A helical minibinder against a Porphyromonas peptidase domain

A tyrosine stood out on one helix of the target site, offering both an aromatic face and a hydroxyl among loops rich in polar residues. The target was a peptidase M15A C-terminal domain-containing protein from Porphyromonas, possibly a single domain of it, and the binder had 63 residues. Nothing was measured in the laboratory, so all structures and binding effects here are computed predictions.

Target sequence: MTGTIYVVRKVSTSSITPYYYKEMERVSPEEGLKLMSYKGRYNTAFNDLNEEQLIVAQRLGIEPMQSREDLDSRRSDLVEVKDTQNYSLATLSHSVPFLVPKAKNLLDEIGARFSEKLYLYGQKPYRLQITSITRTIADVKSLAKNNVNSTPNSTHLYGTTIDISWATFVDPPSGYTAINGEKDLSPEQLKGVLAQVLDELRQADRCFVKHERKQPCFHITVR

Starting binder: SKAELRRALREVYAETMAQARALLEAAKGIPDKRERVRFEFRVQQFMNAFSFNFDRAMEELSR

In silico complex, binder last:
Amino acid sequence: MTGTIYVVRKVSTSSITPYYYKEMERVSPEEGLKLMSYKGRYNTAFNDLNEEQLIVAQRLGIEPMQSREDLDSRRSDLVEVKDTQNYSLATLSHSVPFLVPKAKNLLDEIGARFSEKLYLYGQKPYRLQITSITRTIADVKSLAKNNVNSTPNSTHLYGTTIDISWATFVDPPSGYTAINGEKDLSPEQLKGVLAQVLDELRQADRCFVKHERKQPCFHITVR
Amino acid sequence: SKAELRRALREVYAETMAQARALLEAAKGIPDKRERVRFEFRVQQFMNAFSFNFDRAMEELSR
Repeated sequence: MTGTIYVVRKVSTSSITPYYYKEMERVSPEEGLKLMSYKGRYNTAFNDLNEEQLIVAQRLGIEPMQSREDLDSRRSDLVEVKDTQNYSLATLSHSVPFLVPKAKNLLDEIGARFSEKLYLYGQKPYRLQITSITRTIADVKSLAKNNVNSTPNSTHLYGTTIDISWATFVDPPSGYTAINGEKDLSPEQLKGVLAQVLDELRQADRCFVKHERKQPCFHITVR
Repeated sequence: SKAELRRALREVYAETMAQARALLEAAKGIPDKRERVRFEFRVQQFMNAFSFNFDRAMEELSR
């Protein structure tokens, strides 16, 4: 189970039957491979505009921090993000691992749903890699100096936004229970499963999602 | 000592995982398919979380 009953998280109130009950049949690894692809086009399906994300980020998020010195005074409004059995943090050179509670809950739900889909597809419990979280104004200024296309107002400023890699995934916990016939999966296969999760949550108005290619990540802002 | 704690933790890990696998075996007796798969998934998620936390604790005891 993803740790959360899907019924309470659905946007649509017209369907009482949780859809995950219909998908709670575990298939063989071979059949699961056929189910892992994402049928949509990434750039079209995940194209929520920065302006729309920014409006929600400013409404739901914290007042931006000037620098990392402000973190101690703002910690009561934020939840620390740490590695879990469902995701691991990359080196965060330009962000801090803190989110507003609603965004942390969304991250945990993304991780749990990704793990559930892999389980149902008969696959190893690969973990997601988080590549960026909350930025201070100083972080944004530092990035602008190193990039040709600076953005003075980033959605990452507000504690509402997460970048999850679609090109790099983390190996399962060392003690997971192996499955007969399990396979090593490519990043493209795992990206497909992640996209299934994000598309479901996006269509349920739980988040905005932008598929990014220069930094190969999904840019996700909680709603 | 940390060495003694690491040994004790390995023993707890082995015993806990054996009990979790026994729960998976017992779950085969749940007659409703949806309830069975849901329970099995919850046990697997517990095992993954416990394995992850075991690894972290072993790393801390190795410093």

The binder met the target with its second helix. At one end, binder Lys33 formed a salt bridge with target Glu25. In the middle, binder Phe41 and Gln44 lay against that tyrosine, Tyr119, and farther along, binder Phe52 covered the target loop from Asp83 to Gln85. Every swap was made in the binder and compared with the baseline, the best design up to that point.

Val37→Ser was predicted to be harmless, though no improvement. Valine had rested on target Met24, whereas serine hydrogen-bonded to the backbone of target Arg26. The binder shifted, gaining a salt bridge from its Arg34 to target Glu23 but losing the hydrogen bond from its Gln45 to target Ser115. Gains and losses apparently balanced, and valine stayed.

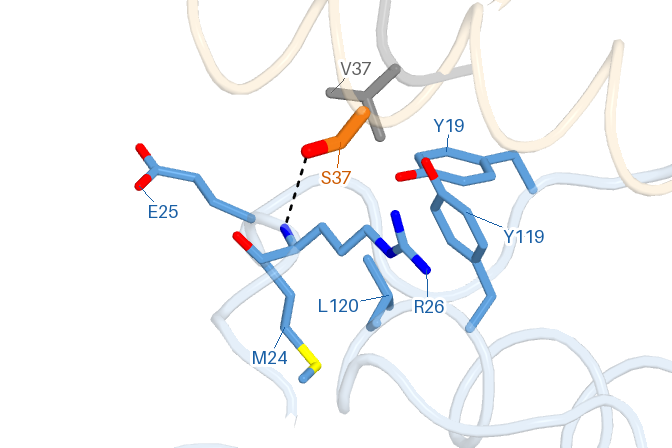
Val37→Ser near target Met24 and Arg26, with the old side chain gray, the new one orange and target residues blue. Here and below, any dashes link polar atoms that lie close in one sampled model; the text counts only contacts that most of the models share.

Phe52→Tyr was expected to give a weaker binder. The variant could not be placed reliably on the target, so the cause was uncertain. A hydroxyl lengthens the ring and needs a partner, and the surface at target Asp83, Thr84 and Gln85 may not have accommodated it.

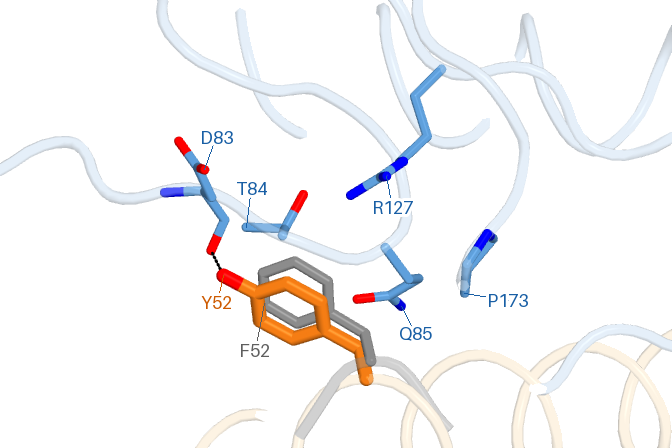
Phe52→Tyr beside target Asp83, Thr84 and Gln85.

Together, Lys33→Glu and Arg38→Met were predicted to be harmful, and the binding position became uncertain. Glutamate put a negative charge where lysine had paired with target Glu25, making repulsion plausible. Arg38 had no lasting target contact, but its share could not be separated.

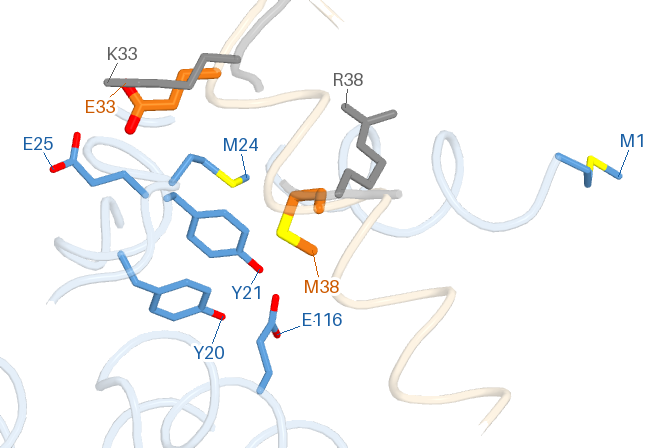
Lys33→Glu and Arg38→Met with target Tyr21, Met24 and Glu25.

With Glu40→Lys, a weaker binder was expected. Glutamate had only grazed target Tyr119, and the variant yielded no dependable model, so contacts did not explain the cost of this charge reversal.

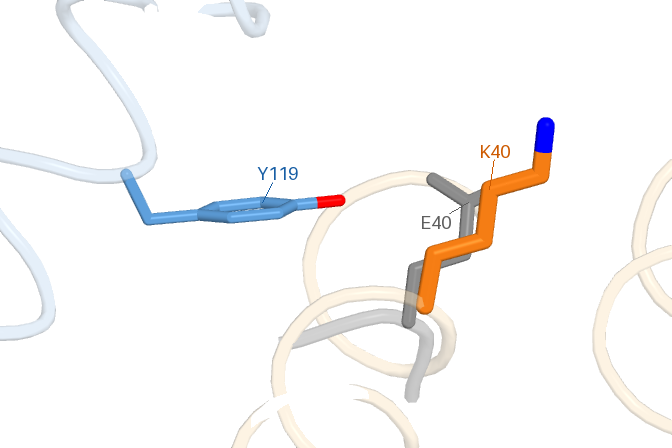
Glu40→Lys beside target Tyr119.

The pair Phe41→Tyr and Asn48→Asp was predicted to be very harmful. Phenylalanine had lain against target Ser115, Glu116 and Tyr119, and asparagine against target Gln85. Both replacements would be costlier to strip of water, but with no trustworthy arrangement to inspect, that remained conjecture.

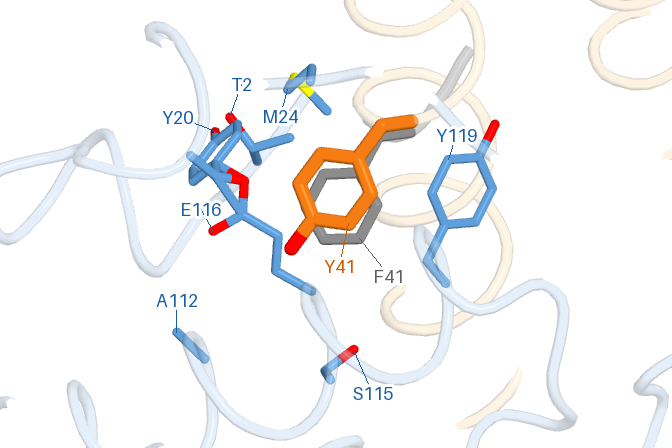
Phe41→Tyr among target Ser115, Glu116 and Tyr119.

Combining Ala49→Val with Phe52→Tyr was expected to weaken binding. Both swaps added bulk where the binder had touched target Gln85, and the placement was again unresolved. Valine did not rescue the tyrosine, and the starting design remained the baseline.

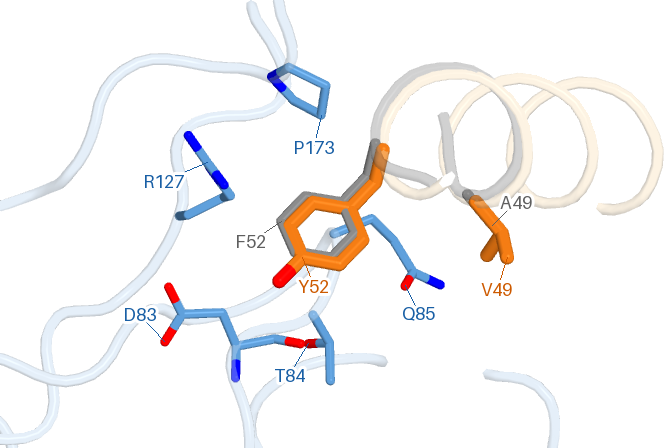
Phe52→Tyr and Ala49→Val near target Asp83, Thr84 and Gln85, with the variant overlaid on the earlier design's pose.

Val37→Thr with Ser51→Ala was predicted to be helpful. Threonine left target Met24 and brushed Glu25, Arg26, Tyr119 and Leu120. Alanine gave up serine's hydrogen bond to the backbone of target Gly175 and settled against Pro173. As the binder moved, its Arg34 paired with target Glu23 and its Arg38 reached target Tyr19, although its Gln45 and Asn48 lost contacts. The new seating may have supplied the gain, but neither swap could be credited alone. Both entered the baseline.

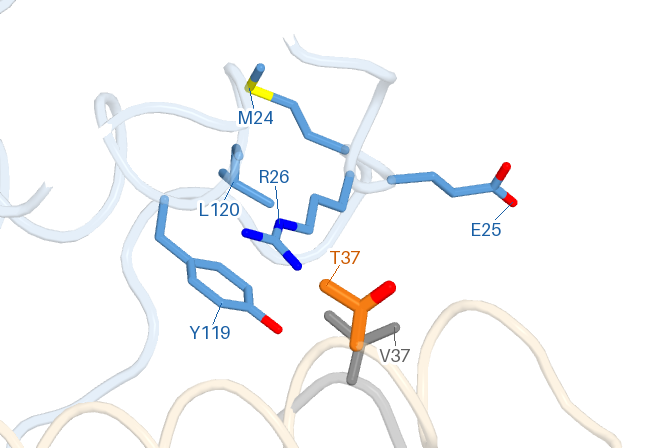
Val37→Thr among target Met24, Glu25, Arg26 and Tyr119.

The variant carrying Arg21→His and Asn53→Leu was expected to be a stronger binder. Neither original residue had held a steady contact. Histidine, on the first helix, just reached target Thr177 and Ile179, while leucine stayed off the interface. Elsewhere, binder Arg34 and Thr37 gained hydrogen bonds to the backbone of target Glu23 and Arg26, respectively. The effect was probably indirect, perhaps through leucine's greater preference for helices. Both swaps were kept.

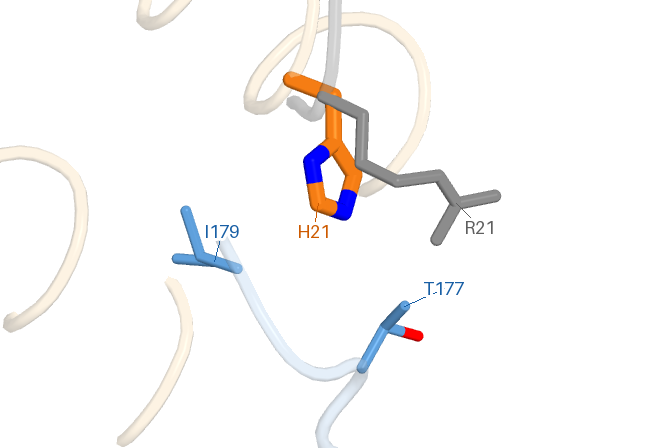
Arg21→His near target Thr177 and Ile179.

For Phe50→Ala with Phe52→Gln, the prediction was a much weaker binder. Glutamine hydrogen-bonded to the backbone of target Thr84 and Gln85 but lost the ring's packing on Asp83 and Pro173. The binder shifted, and its Tyr13 left target Gly175. Phe50 had no steady target contact, so its removal may have disturbed the binder's own fold.

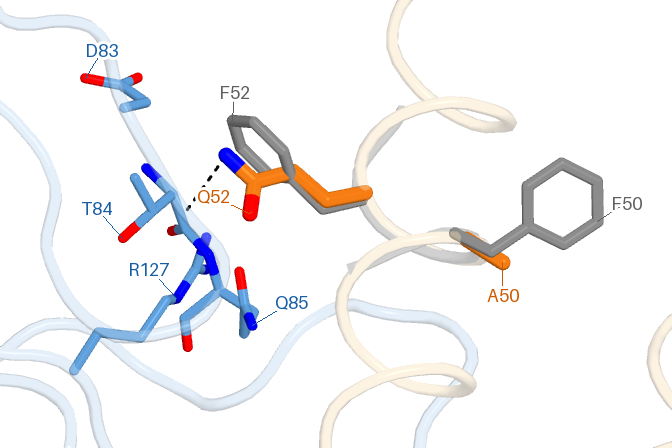
Phe52→Gln and Phe50→Ala near target Thr84 and Gln85, with the old binder overlaid on the new pose.

Phe41→Tyr alongside Asn48→Ala was predicted to be harmful. Tyrosine preserved the packing and added hydrogen bonds to target Ser115 and the Glu116 backbone. Alanine, however, could not reproduce asparagine's bond to the target Gln85 backbone or its packing on Gln85, Pro125 and Pro173. Binder Arg34 and Thr37 also lost their bonds to the target backbone. The new bonds seemingly did not repay these losses.

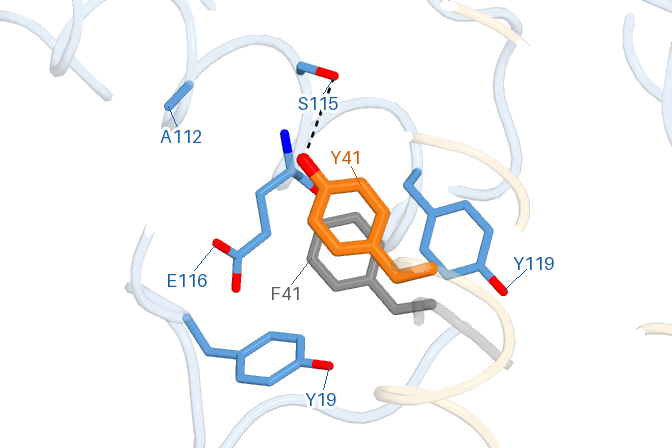
Phe41→Tyr with target Tyr19, Ser115, Glu116 and Tyr119.

A far weaker binder was expected from Phe41→Arg plus Phe52→Leu. Two rings with broad target contacts vanished at once, and no reliable complex emerged. Arginine may have been a poor substitute between target Tyr19 and Tyr119, despite nearby Glu116, but leucine's part was unknown.

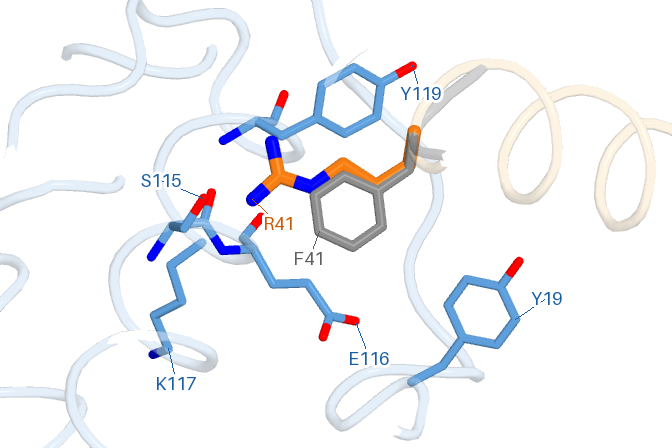
Phe41→Arg near target Tyr19, Glu116 and Tyr119, with the variant overlaid on the earlier design's pose.

Gln44→Asp and Phe50→Val were jointly predicted to be very harmful. Aspartate still touched target Tyr119, as glutamine had, but the binder moved and its Arg34 lost packing and a backbone hydrogen bond at target Glu23. Both new residues are poorer helix formers, which may have contributed.

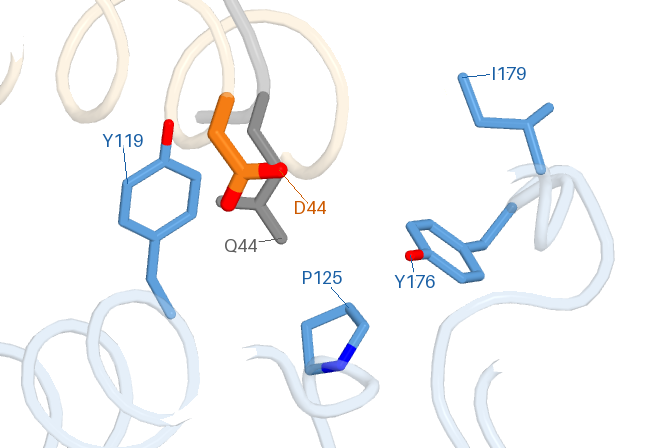
Gln44→Asp near target Tyr119 and Pro125.

When Gln44→Phe accompanied Phe50→Gln, the variant was expected to bind much more weakly. The new ring extended from target Tyr119 to Pro125 and Tyr176, yet the binder shifted and its Arg34 lost packing on target Glu23 and Glu25. Wider local contact was not enough, possibly because the binder again lacked the support of Phe50.

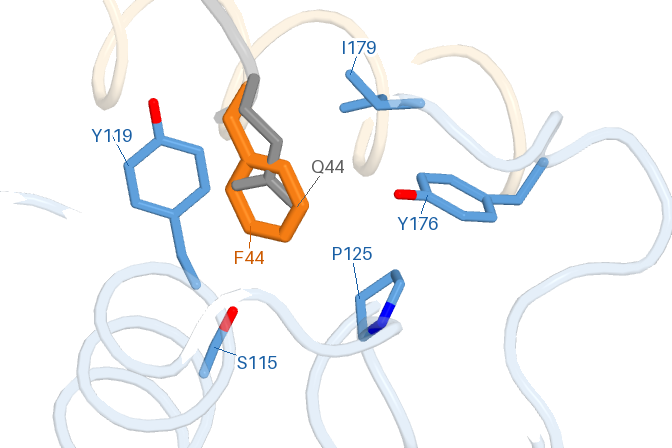
Gln44→Phe among target Tyr119, Pro125 and Tyr176.

Substantial harm was predicted for Gln45→Glu with Asn48→His. Glutamine had merely skimmed target Thr17, while asparagine had fitted among target Gln85, Pro125 and Pro173. A bulkier ring there, or the new charge, might have been responsible, but the modelled placement was too doubtful to tell.

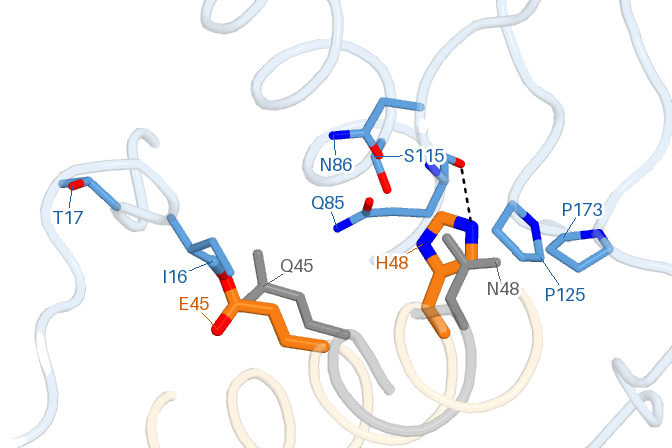
Asn48→His and Gln45→Glu near target Thr17, Gln85 and Pro173.

Phe41→Tyr paired with Leu53→Phe was expected to make a weaker binder. Tyrosine kept the packing and bonded to the target Glu116 backbone, while position 53 remained clear of the target. Binder Glu40 lost its hydrogen bond to target Tyr119, and binder Asn48 lost its hold on target Gln85. The hydroxyl may have gained its bond at the expense of others, though it was never tested alone.

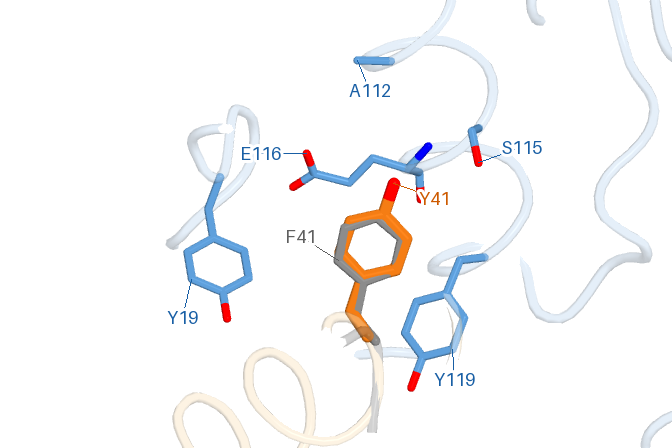
Phe41→Tyr beside target Tyr19, Glu116 and Tyr119.

Phe52→Val was expected to give a much stronger binder. Valine retained contact with target Asp83, Thr84 and Pro173 and released Gln85. The binder shifted, its Tyr13 leaving target Gly175 and its Lys33 no longer packing on target Glu25. In exchange, binder Thr37 met target Tyr119, binder Phe41 met target Ser115, and binder Arg42 bonded to the target Ser14 backbone. A compact nonpolar side chain probably let the whole helix seat better. This swap was kept.

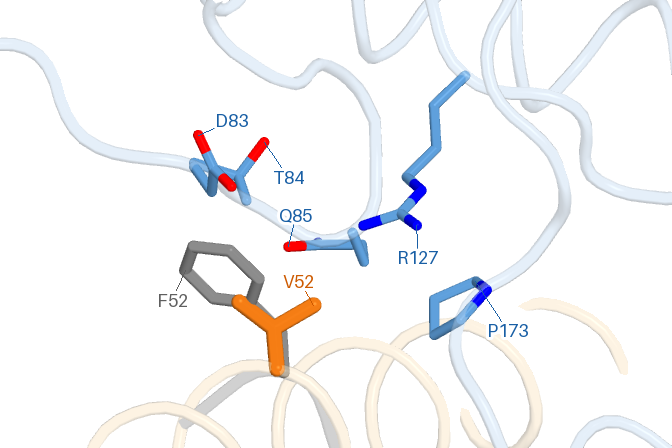
Phe52→Val near target Asp83, Thr84 and Pro173, with the old binder overlaid on the new pose.

That variant was the best overall, carrying Arg21→His, Val37→Thr, Ser51→Ala, Phe52→Val and Asn53→Leu. Its interface was confidently modelled, and it was expected to bind far more strongly than the starting design.

Final binder: SKAELRRALREVYAETMAQAHALLEAAKGIPDKRERTRFEFRVQQFMNAFAVLFDRAMEELSR

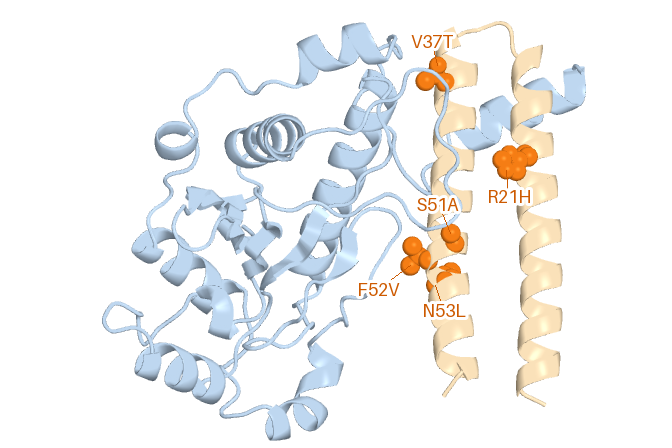
The final complex, with the target pale blue, the binder pale orange and the side chains changed from the start as orange spheres.

The predictions favored a helix centered on target Tyr119, surrounded by binder Thr37, Glu40, Phe41 and Gln44, with an unmodified phenyl ring at 41. Toward one end, they favored positive side chains at binder 33 and 34 for target Glu23 and Glu25, and the best model used binder Arg38 and Arg42 to bond to the target backbone. Toward the other, they favored neutral amides at binder 45 and 48 beside target Gln85, and a small, branched, nonpolar residue at binder 52 against target Asp83, Thr84 and Pro173, the clearest gain from a single swap. They disfavored lysine at binder 40 and tyrosine at 52. Less certainly, because these swaps came in pairs, they argued against acids at binder 33, 44, 45 and 48, tyrosine or arginine at 41, and any of the tested replacements for Phe50, even though it made no steady contact with the target.